# Editing a nanobody against an iron-sulfur cluster assembly protein

The target was an iron-sulfur cluster assembly accessory protein from Alphaproteobacteria, or possibly one domain of it.

Target sequence: MTHDFSLSSGAKKRISEILSEQNKDTAEKSGVRILVDSGGCNGFQYKFSVDTTNTAEDIIIEEDGAIVIIDKISLDLLKGSELQYEDELMGAHFKIKNPNAASSCGCGNSFSLADEE

Starting nanobody, numbered sequentially along the chain: QVQLVESGGGSVQAGGSLRLSCAASGSSISNYNMAWFRQAPGKGREGVAVIASRTHYADAVKGRFTISQDNAKNTLYLQMNSLKPEDTAMYYCAAWDYLFVVDSDDGELQPQYWGQGTQVTVSS

A model of the two together, with the target as the first chain:
Amino acid sequence: MTHDFSLSSGAKKRISEILSEQNKDTAEKSGVRILVDSGGCNGFQYKFSVDTTNTAEDIIIEEDGAIVIIDKISLDLLKGSELQYEDELMGAHFKIKNPNAASSCGCGNSFSLADEE
Amino acid sequence: QVQLVESGGGSVQAGGSLRLSCAASGSSISNYNMAWFRQAPGKGREGVAVIASRTHYADAVKGRFTISQDNAKNTLYLQMNSLKPEDTAMYYCAAWDYLFVVDSDDGELQPQYWGQGTQVTVSS
């Protein structure tokens, strides 16, 4: 089953590490929530958090110990995207390759849709 | 929000040592990836050392510099040994949330928080 949103092997590894640390000695499963919210310099911004709750409006992606939680509205804005993780001197962070994004404002955390204007 | 203040810079002869400190306030440094950057006059800012999921060093400083942090003191350190004139630069403490995400079109690391810097000058 595909959700038209993918995780690179680096992202899966990093997410599973983060969740392992968060879930130490607890029965509650957590996941990394990905939210595309209004705001930022280009109208939309990505927000990541660790979340232990979800609703019927959430899509859960569980692969190789990585758990990602995305609501239906955010997933529409992320169609065709790939979540990546870089782990090097100049790039120790998550990255999203989002084909729906037209541009970003230099902060790197926000985007506009190609047909939003 | 985390505020970062560097100290420990100064002048030293080649071959000497310095230890830089970056005192953090407003938030625990355990919530962040932490790094040291430097900028020599007329050059761009470059990464020196990073503590993230793993520790990374620029090739030019490997074996001479050691990055570390003390979460109890909320302080990041850079131990600089065997200093060379080429290490002369303004040194900056930097941080970004461990869940920080960038759009790939702007894919360079852009730390969210910066200190004001501390000058290191190495004379031959």
């Amino acid at each position: 089953m595909t959700h038209d949103f993918s995780l690179s092997s680096g992202a899966k590894k990093r997410i599973s590490e983060i969740l392992s640390e968060q879930n130490k000695d607890t029965a509650e499963k957590s996941g990394v929530r990905i939210l595309v919210d209004s705001g930022g310099c280009n109208g939309f911004q990505y927000k990541f958090s660790v979340d232990t709750t979800n609703t019927a409006e959430d899509i859960i992606i569980e692969e190789d110990g990585a758990i990602v939680i995305i609501d239906k509205i955010s997933l529409d804005l992320l169609k065709g995207s790939e979540l990546q993780y870089e782990d090097e001197l100049m790039g120790a962070h998550f990255k999203i390759k989002n084909p729906n994004a037209a541009s970003s404002c230099g902060c790197g955390n926000s985007f506009s849709l190609a047909d939003e204007e | 929000q985390v505020q970062l203040v560097e100290s420990g810079g100064g002048s030293v002869q080649a071959g000497g040592s310095l230890r830089l400190s970056c005192a953090a306030s407003g938030s625990s440094i355990s919530n962040y990836n932490m790094a040291w950057f430097r900028q020599a006059p007329g050059k761009g800012r470059e990464g020196v050392a990073v503590i993230a999921s793993r520790t990374h060093y620029a090739d030019a400083v490997k074996g001479r510099f050691t990055i570390s942090q003390d979460n109890a003191k909320n302080t990041l350190y850079l131990q600089m040994n065997s200093l060379k004139p080429e290490d002369t630069a303004m040194y900056y403490c930097a941080a970004w949330d461990y869940l920080f995400v960038v759009d790939s079109d702007d894919g360079e690391l852009q730390p969210q928080y910066w200190g004001q810097g501390t000058q290191v000058t190495v004379s031959s």

Every structure and outcome here came from computation, with no affinities measured.

## CDR2 and the CDR3 backbone

When the binder took on arginine 54 to lysine, histidine 56 to alanine and aspartate 103 to tyrosine, its predicted engagement fell far below that of the parent, the best design so far. In the parent, Arg54 formed a salt bridge with target Asp87, His56 hydrogen-bonded to the same residue, and Asp103 bonded to target Tyr46. The mutant could not be placed reliably, so the damaging edit was unclear.

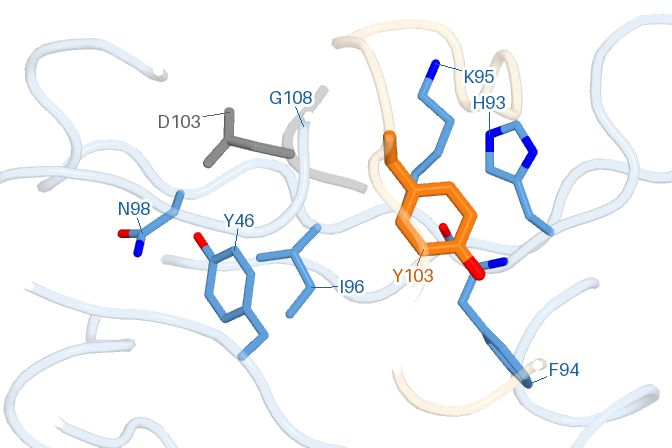
Aspartate 103 to tyrosine, overlaid on the parent's pose near target Tyr46 and Gly108, with the old side chain gray, the new one orange and target residues blue. The close-ups each come from a single predicted structure, whose polar contacts are dashed; the text follows the consensus of the predictions, so the two can differ.

Binding after valine 102 to alanine and aspartate 103 to glycine was predicted to be about the same, and the parent stayed. Position 102 stopped packing on target His93 and Lys95, and position 103 lost its bond to target Tyr46. Both kept their backbone hydrogen bonds, to target Phe94, Ile96 and Gly108, suggesting that this stretch held on mainly through its main chain.

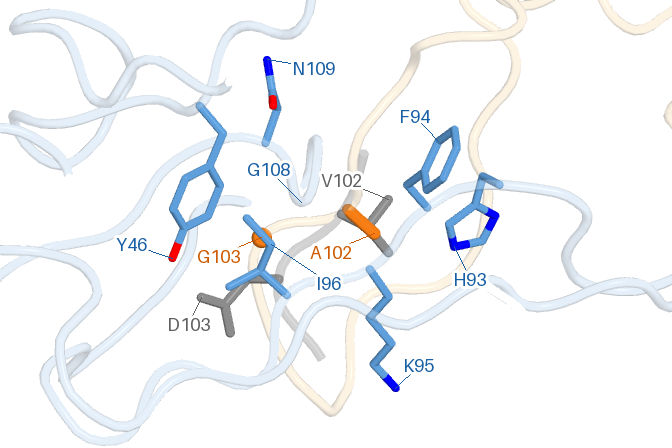
Valine 102 to alanine and aspartate 103 to glycine, with target Tyr46, His93, Lys95 and Gly108.

## CDR3 along the target's helix and strands

Tyrosine 98 to asparagine with aspartate 106 to glutamate made for a worse binder in the predictions. Tyr98 had rested on Ile18 and bonded to Gln22 in a target helix, while Asp106 bonded to target Ser104. Asparagine may have been too short or glutamate too long, but no dependable structure emerged to decide.

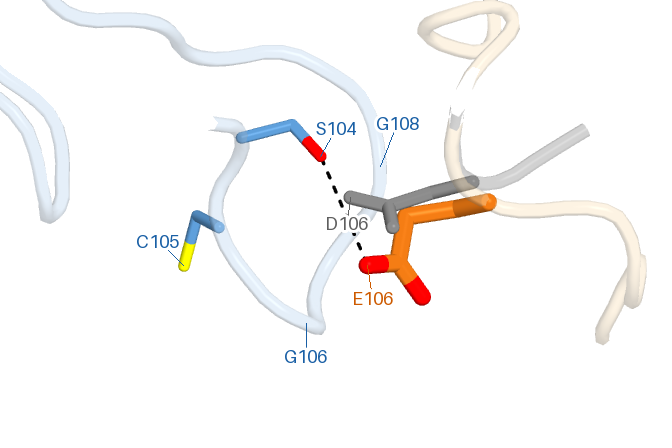
Aspartate 106 to glutamate, beside target Ser104, Cys105 and Gly108.

The mutant with leucine 99 to valine and valine 102 to threonine was computed to be a far worse binder than the parent, with an uncertain placement. Leu99 had packed on target Phe48 and Ser49. Since position 102 had already tolerated alanine, suspicion fell on the shortened reach at 99.

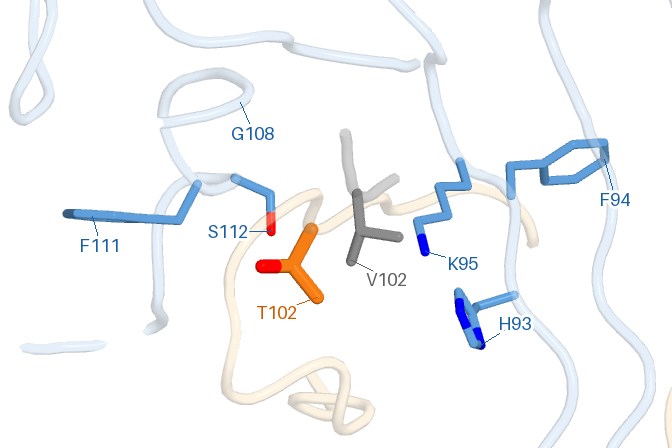
Valine 102 to threonine, near target His93, Phe94 and Lys95.

With tyrosine 57 to phenylalanine, valine 101 to leucine and glutamine 110 to serine, modelled engagement was badly impaired. Tyr57 had only grazed the target and Gln110 had no lasting contact, whereas Val101 nestled among target Tyr46, Phe48, Phe94 and Ile96. A larger side chain plausibly crowded that hydrophobic site, though the mutant gave no trustworthy pose to check.

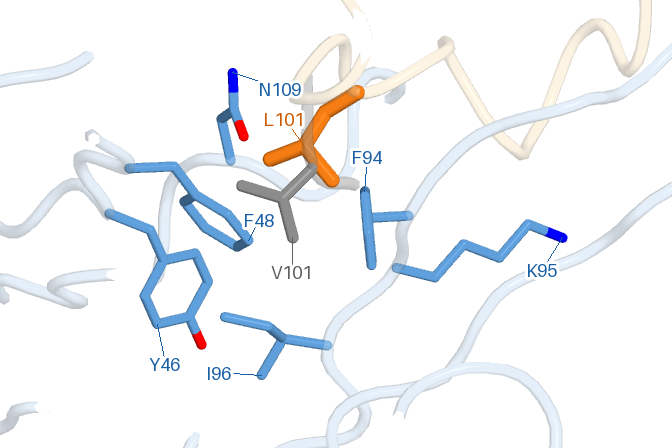
Valine 101 to leucine, among target Tyr46, Phe48, Phe94 and Ile96.

Binding after tryptophan 96 to leucine, serine 104 to glutamate and glutamate 108 to leucine was predicted to be much weaker. The binder's Trp96 had hydrogen-bonded to the backbone of target Ala92, which a leucine side chain cannot do. Its Ser104 had paired backbones with target Ile96, and its Glu108 only brushed the surface. The lost tryptophan was a reasonable suspect, but the complex was too uncertain to confirm it.

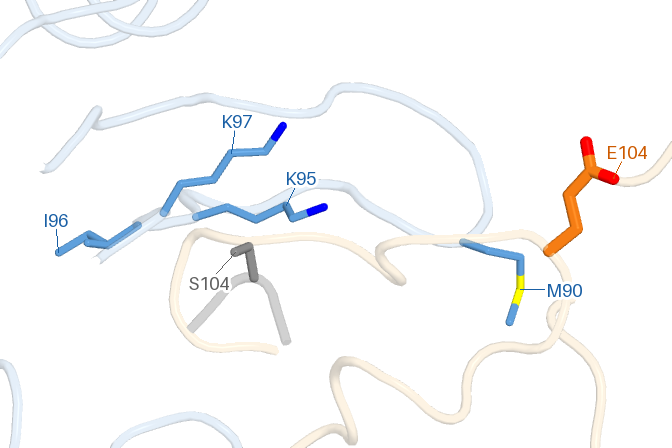
Serine 104 to glutamate, overlaid on the parent's pose near target Lys95, Ile96 and Lys97.

Against the target, alanine 58 to isoleucine and leucine 99 to glutamine made for a far worse predicted binder, with no settled pose. Ala58 had merely skimmed target Leu89. The likelier problem was a polar amide replacing the leucine that lay against target Phe48.

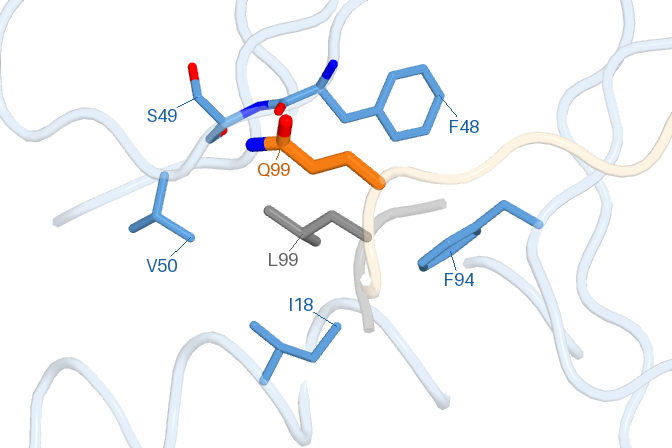
Leucine 99 to glutamine, overlaid on the parent's pose near target Ile18, Phe48 and Ser49.

The mutant carrying tyrosine 98 to phenylalanine and leucine 99 to arginine was a far worse binder than the parent in the modelling. The first edit removed the hydroxyl available to target Gln22, and the second brought a charge to a largely greasy patch. Either could have contributed, and no reliable arrangement was found.

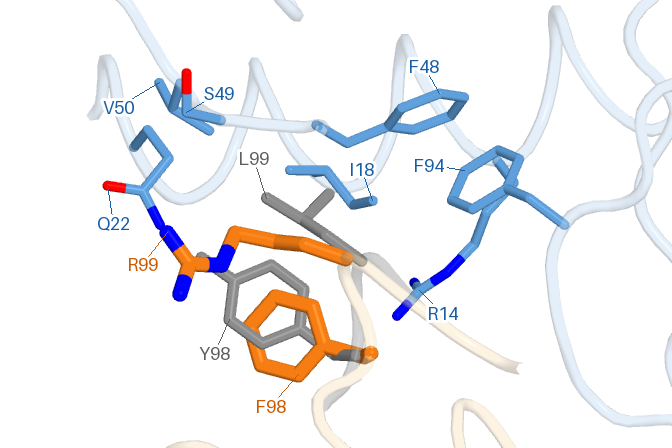
Leucine 99 to arginine and tyrosine 98 to phenylalanine, overlaid on the parent's pose near target Ile18, Gln22 and Phe48.

## Around target Asp87 and the cysteine-bearing loop

Once the binder took on arginine 54 to serine and aspartate 106 to tyrosine, its predicted engagement was enhanced, and this mutant became the parent. Ser54 gave up the salt bridge but still hydrogen-bonded to target Asp87, while neighboring Ser53 lost its bond to target Tyr85. Tyr106 traded the bond to target Ser104 for packing along target Gly106, Cys107 and Gly108. A flat ring can lie well against exposed, glycine-rich backbone, though neither edit could be credited alone.

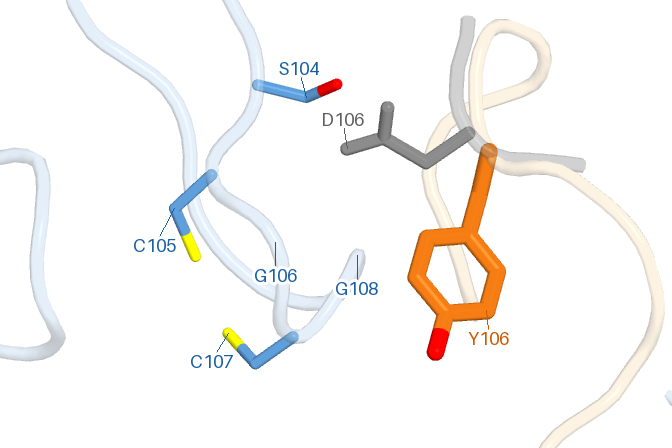
Aspartate 106 to tyrosine, beside target Gly106, Cys107 and Gly108.

Binding after serine 54 to threonine and leucine 99 to phenylalanine was predicted to be much weaker. Thr54 kept the bond to target Asp87, and Phe99 added packing on target Ile18, Val32 and Val50, while Tyr106 slipped off target Gly108. The contacts did not explain so large a drop. The bulky ring may have fitted poorly despite touching more of the target.

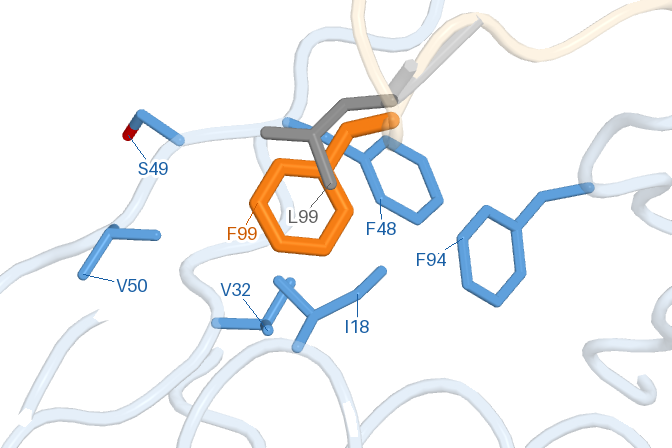
Leucine 99 to phenylalanine, among target Ile18, Val32, Phe48 and Val50.

Serine 53 to glycine and tyrosine 106 back to aspartate made for an essentially unchanged binder by prediction, so the parent was retained. Gly53 lost its packing on target Arg14 and Tyr85, and Asp106 had no persistent contact. New hydrogen bonds, from binder Asn33 to target Arg14 and from the binder's Ala52 backbone to target Tyr85, may have compensated. The ring at 106 therefore seemed dispensable in this setting.

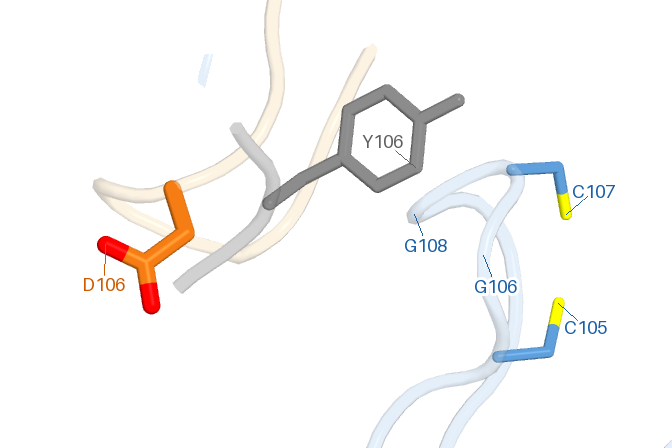
Tyrosine 106 to aspartate, near target Gly106, Cys107 and Gly108.

The mutant with serine 53 to alanine, serine 104 to glutamate and glycine 107 to aspartate was predicted to be a better binder than the parent, and replaced it. Ala53 still packed on target Arg14 and Tyr85, Glu104 kept the contacts with target Ile96 and Lys97, and Asp107 stayed clear of the target. Binder Asp103 switched its hydrogen bond from target Tyr46 to target Ser104, and binder Tyr106 reached target His93.

Added negative charge may have suited the target's Lys95 and Lys97, although no salt bridge appeared. The result also suggested that Glu104 was not the main trouble when it had accompanied the loss of Trp96.

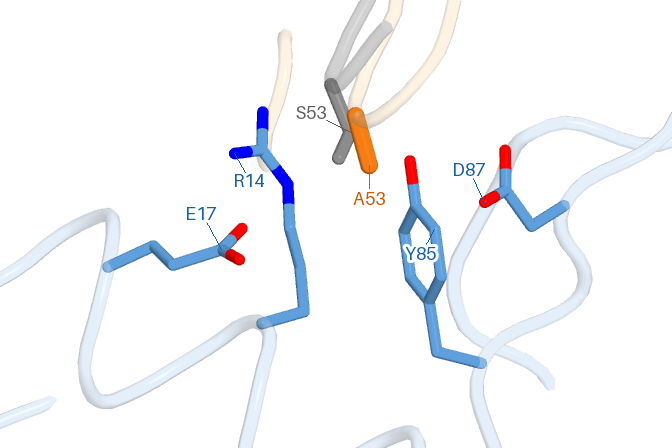
Serine 53 to alanine, near target Arg14, Tyr85 and Asp87.

## Position 98 and the surrounding interface

When the binder took on tyrosine 98 to lysine and glutamine 110 to glutamate, its computed engagement was severely impaired. Tyr98 had been touching target Ile18 and Gln22, while Gln110 had no regular partner. With the mutant's position unresolved, lost ring contacts could not be separated from the effects of the new charges.

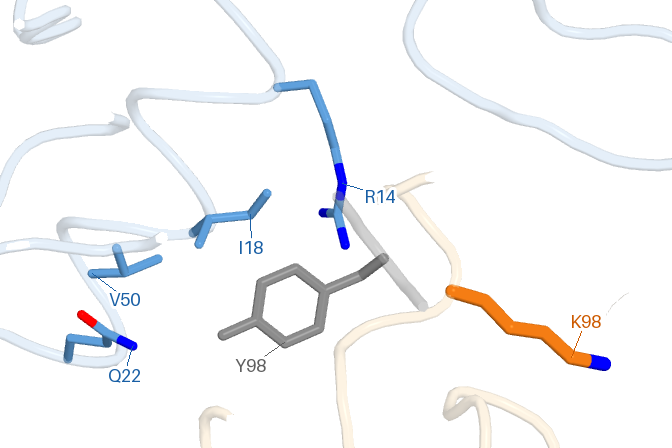
Tyrosine 98 to lysine, near target Arg14, Ile18 and Gln22.

Binding after alanine 52 to tryptophan, tyrosine 98 to phenylalanine and valine 101 to threonine was predicted to be far weaker, and no convincing complex formed in the model. Ala52 had sat just within reach of target Arg14, Tyr85 and Ala92, perhaps leaving little room for tryptophan. Phe98 lacked the hydroxyl for target Gln22, and Thr101 brought a polar group to the site lined by target Phe48, Phe94 and Ile96. Any of these might have hurt.

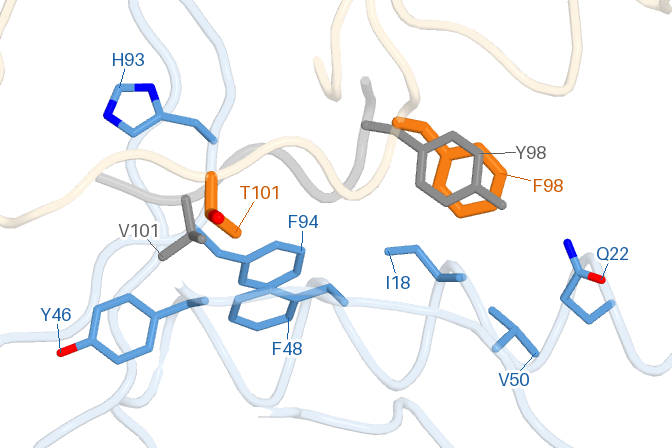
Valine 101 to threonine and tyrosine 98 to phenylalanine, with target Ile18, Gln22, Phe48 and Phe94.

Leucine 99 to valine and valine 102 to isoleucine made for a much worse predicted binder, without a credible pose. In this parent, Leu99 reached target Val32 as well as Phe48 and Ser49, and Val102 lay on target His93 and Lys95. Val99 had now fared badly with different partners at 102, which pointed to the missing leucine, although both partners were also branched close to the backbone.

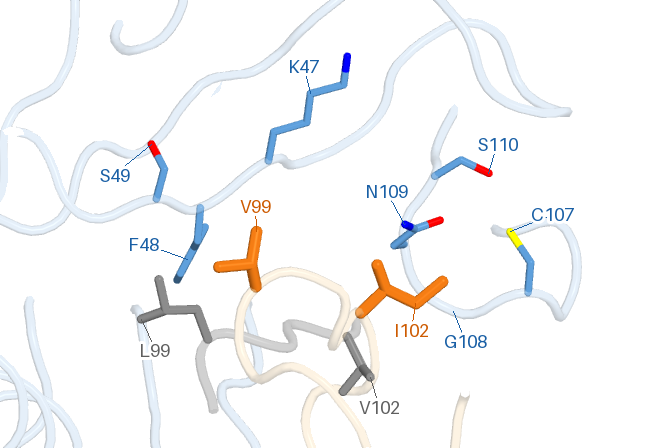
Valine 102 to isoleucine and leucine 99 to valine, overlaid on the parent's pose near target Phe48, Ser49 and Gly108.

The mutant with histidine 56 to tyrosine, aspartate 105 to threonine and leucine 109 to tryptophan was modelled as a far worse binder than the parent. His56 had bonded to target Asp87 and packed on target Glu88 and Leu89, Leu109 had rested on target Met90, and Asp105 made only glancing contact. Larger rings may have disturbed the fit along this target loop, but the placement was too doubtful to tell.

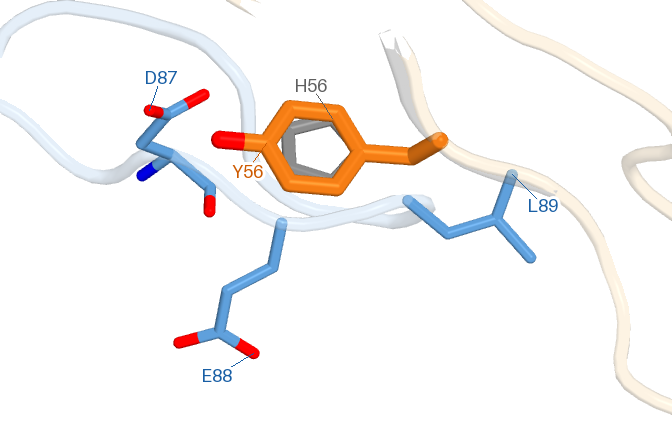
Histidine 56 to tyrosine, overlaid on the parent's pose near target Asp87, Glu88 and Leu89.

With aspartate 97 to serine, tyrosine 98 to lysine and phenylalanine 100 to lysine, predicted engagement was enhanced, and the mutant became the parent. Lys98 formed a salt bridge with target Glu21, despite sitting near the like charge of target Arg14. Lys100 preserved the backbone bond to target Phe94, and position 97 still had no firm contact. Binder Leu99 now packed on target Ile18, which Tyr98 had vacated, and binder Asn33 bonded to target Arg14.

Lys98 had done badly alongside Glu110, so the salt bridge was probably not the whole story. Its value seemed to depend on the surrounding edits, perhaps including removal of the adjacent negative charge at 97.

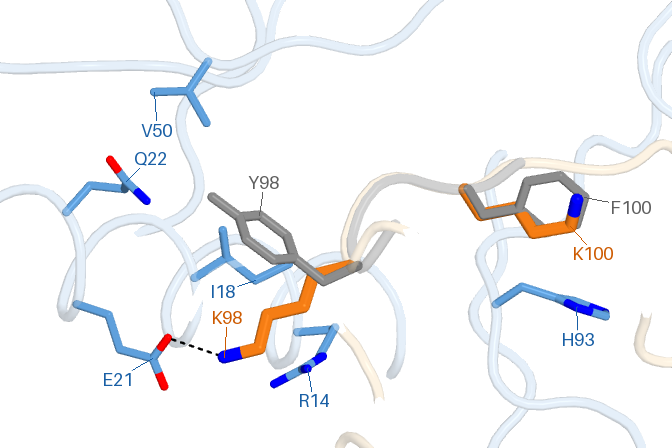
Tyrosine 98 to lysine and phenylalanine 100 to lysine, with target Arg14, Ile18, Glu21 and His93.

Binding after alanine 53 to methionine, leucine 99 to serine and tyrosine 106 to tryptophan was predicted to be much weaker, with no well-defined pose. Serine was probably too small and polar to replace Leu99 against target Ile18, Val32 and Phe48. Extra bulk could also have hurt where Ala53 had met target Arg14 and Tyr85, or where Tyr106 had met target Cys107 and Gly108.

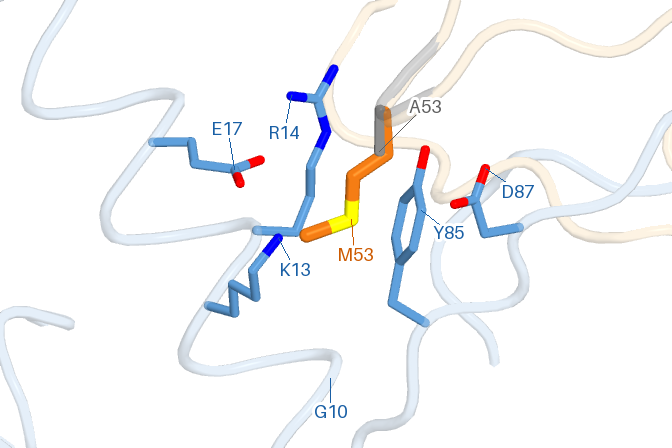
Alanine 53 to methionine, overlaid on the parent's pose near target Arg14, Glu17 and Tyr85.

## The whole interface

The best design carried Ala53, Ser54, Ser97, Lys98, Lys100, Glu104, Tyr106 and Asp107. It was predicted to bind far better than the starting nanobody, and its interface was modelled with confidence.

Final sequence: QVQLVESGGGSVQAGGSLRLSCAASGSSISNYNMAWFRQAPGKGREGVAVIAASTHYADAVKGRFTISQDNAKNTLYLQMNSLKPEDTAMYYCAAWSKLKVVDEDYDELQPQYWGQGTQVTVSS

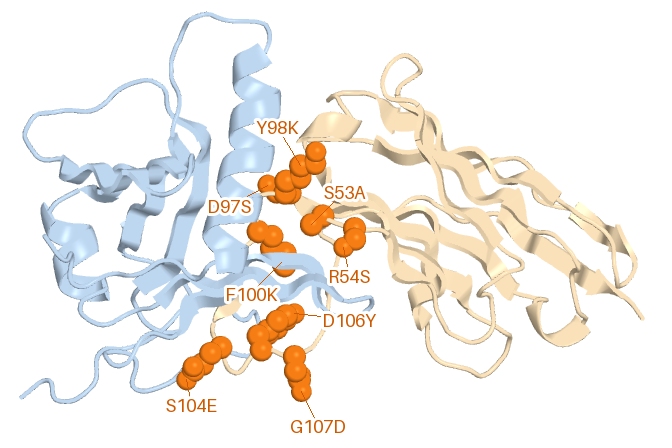
The final complex, with the target pale blue, the binder pale orange and the side chains that differ from the start as orange spheres.

## What this target wants from a binder

The predictions favored a CDR3 whose residues 100 to 104 pair their backbone with target Phe94, Ile96 and Gly108, with side chains that could vary at 100, 102, 103 and 104. They also favored a closely fitting hydrophobic core: Leu99 against target Ile18, Val32 and Phe48, and Val101 against target Phe48, Phe94 and Ile96. Every mutant that changed either residue fared far worse, though always with other edits present.

Around that core, the predictions favored keeping His56 on target Asp87, Trp96 on target Ala92 and Leu109 on target Met90, again on the evidence of combined edits. Small side chains suited 53 and 54, with serine at 54 bonding to target Asp87. Glu104 with Asp107, and Lys98 with Ser97 and Lys100, were favored as parts of their combinations, while tyrosine at 106 looked compatible but optional.

The changes to avoid, by these predictions, were resizing or adding polarity at 99 and 101, and probably adding bulk at 52, 53, 56 or 109.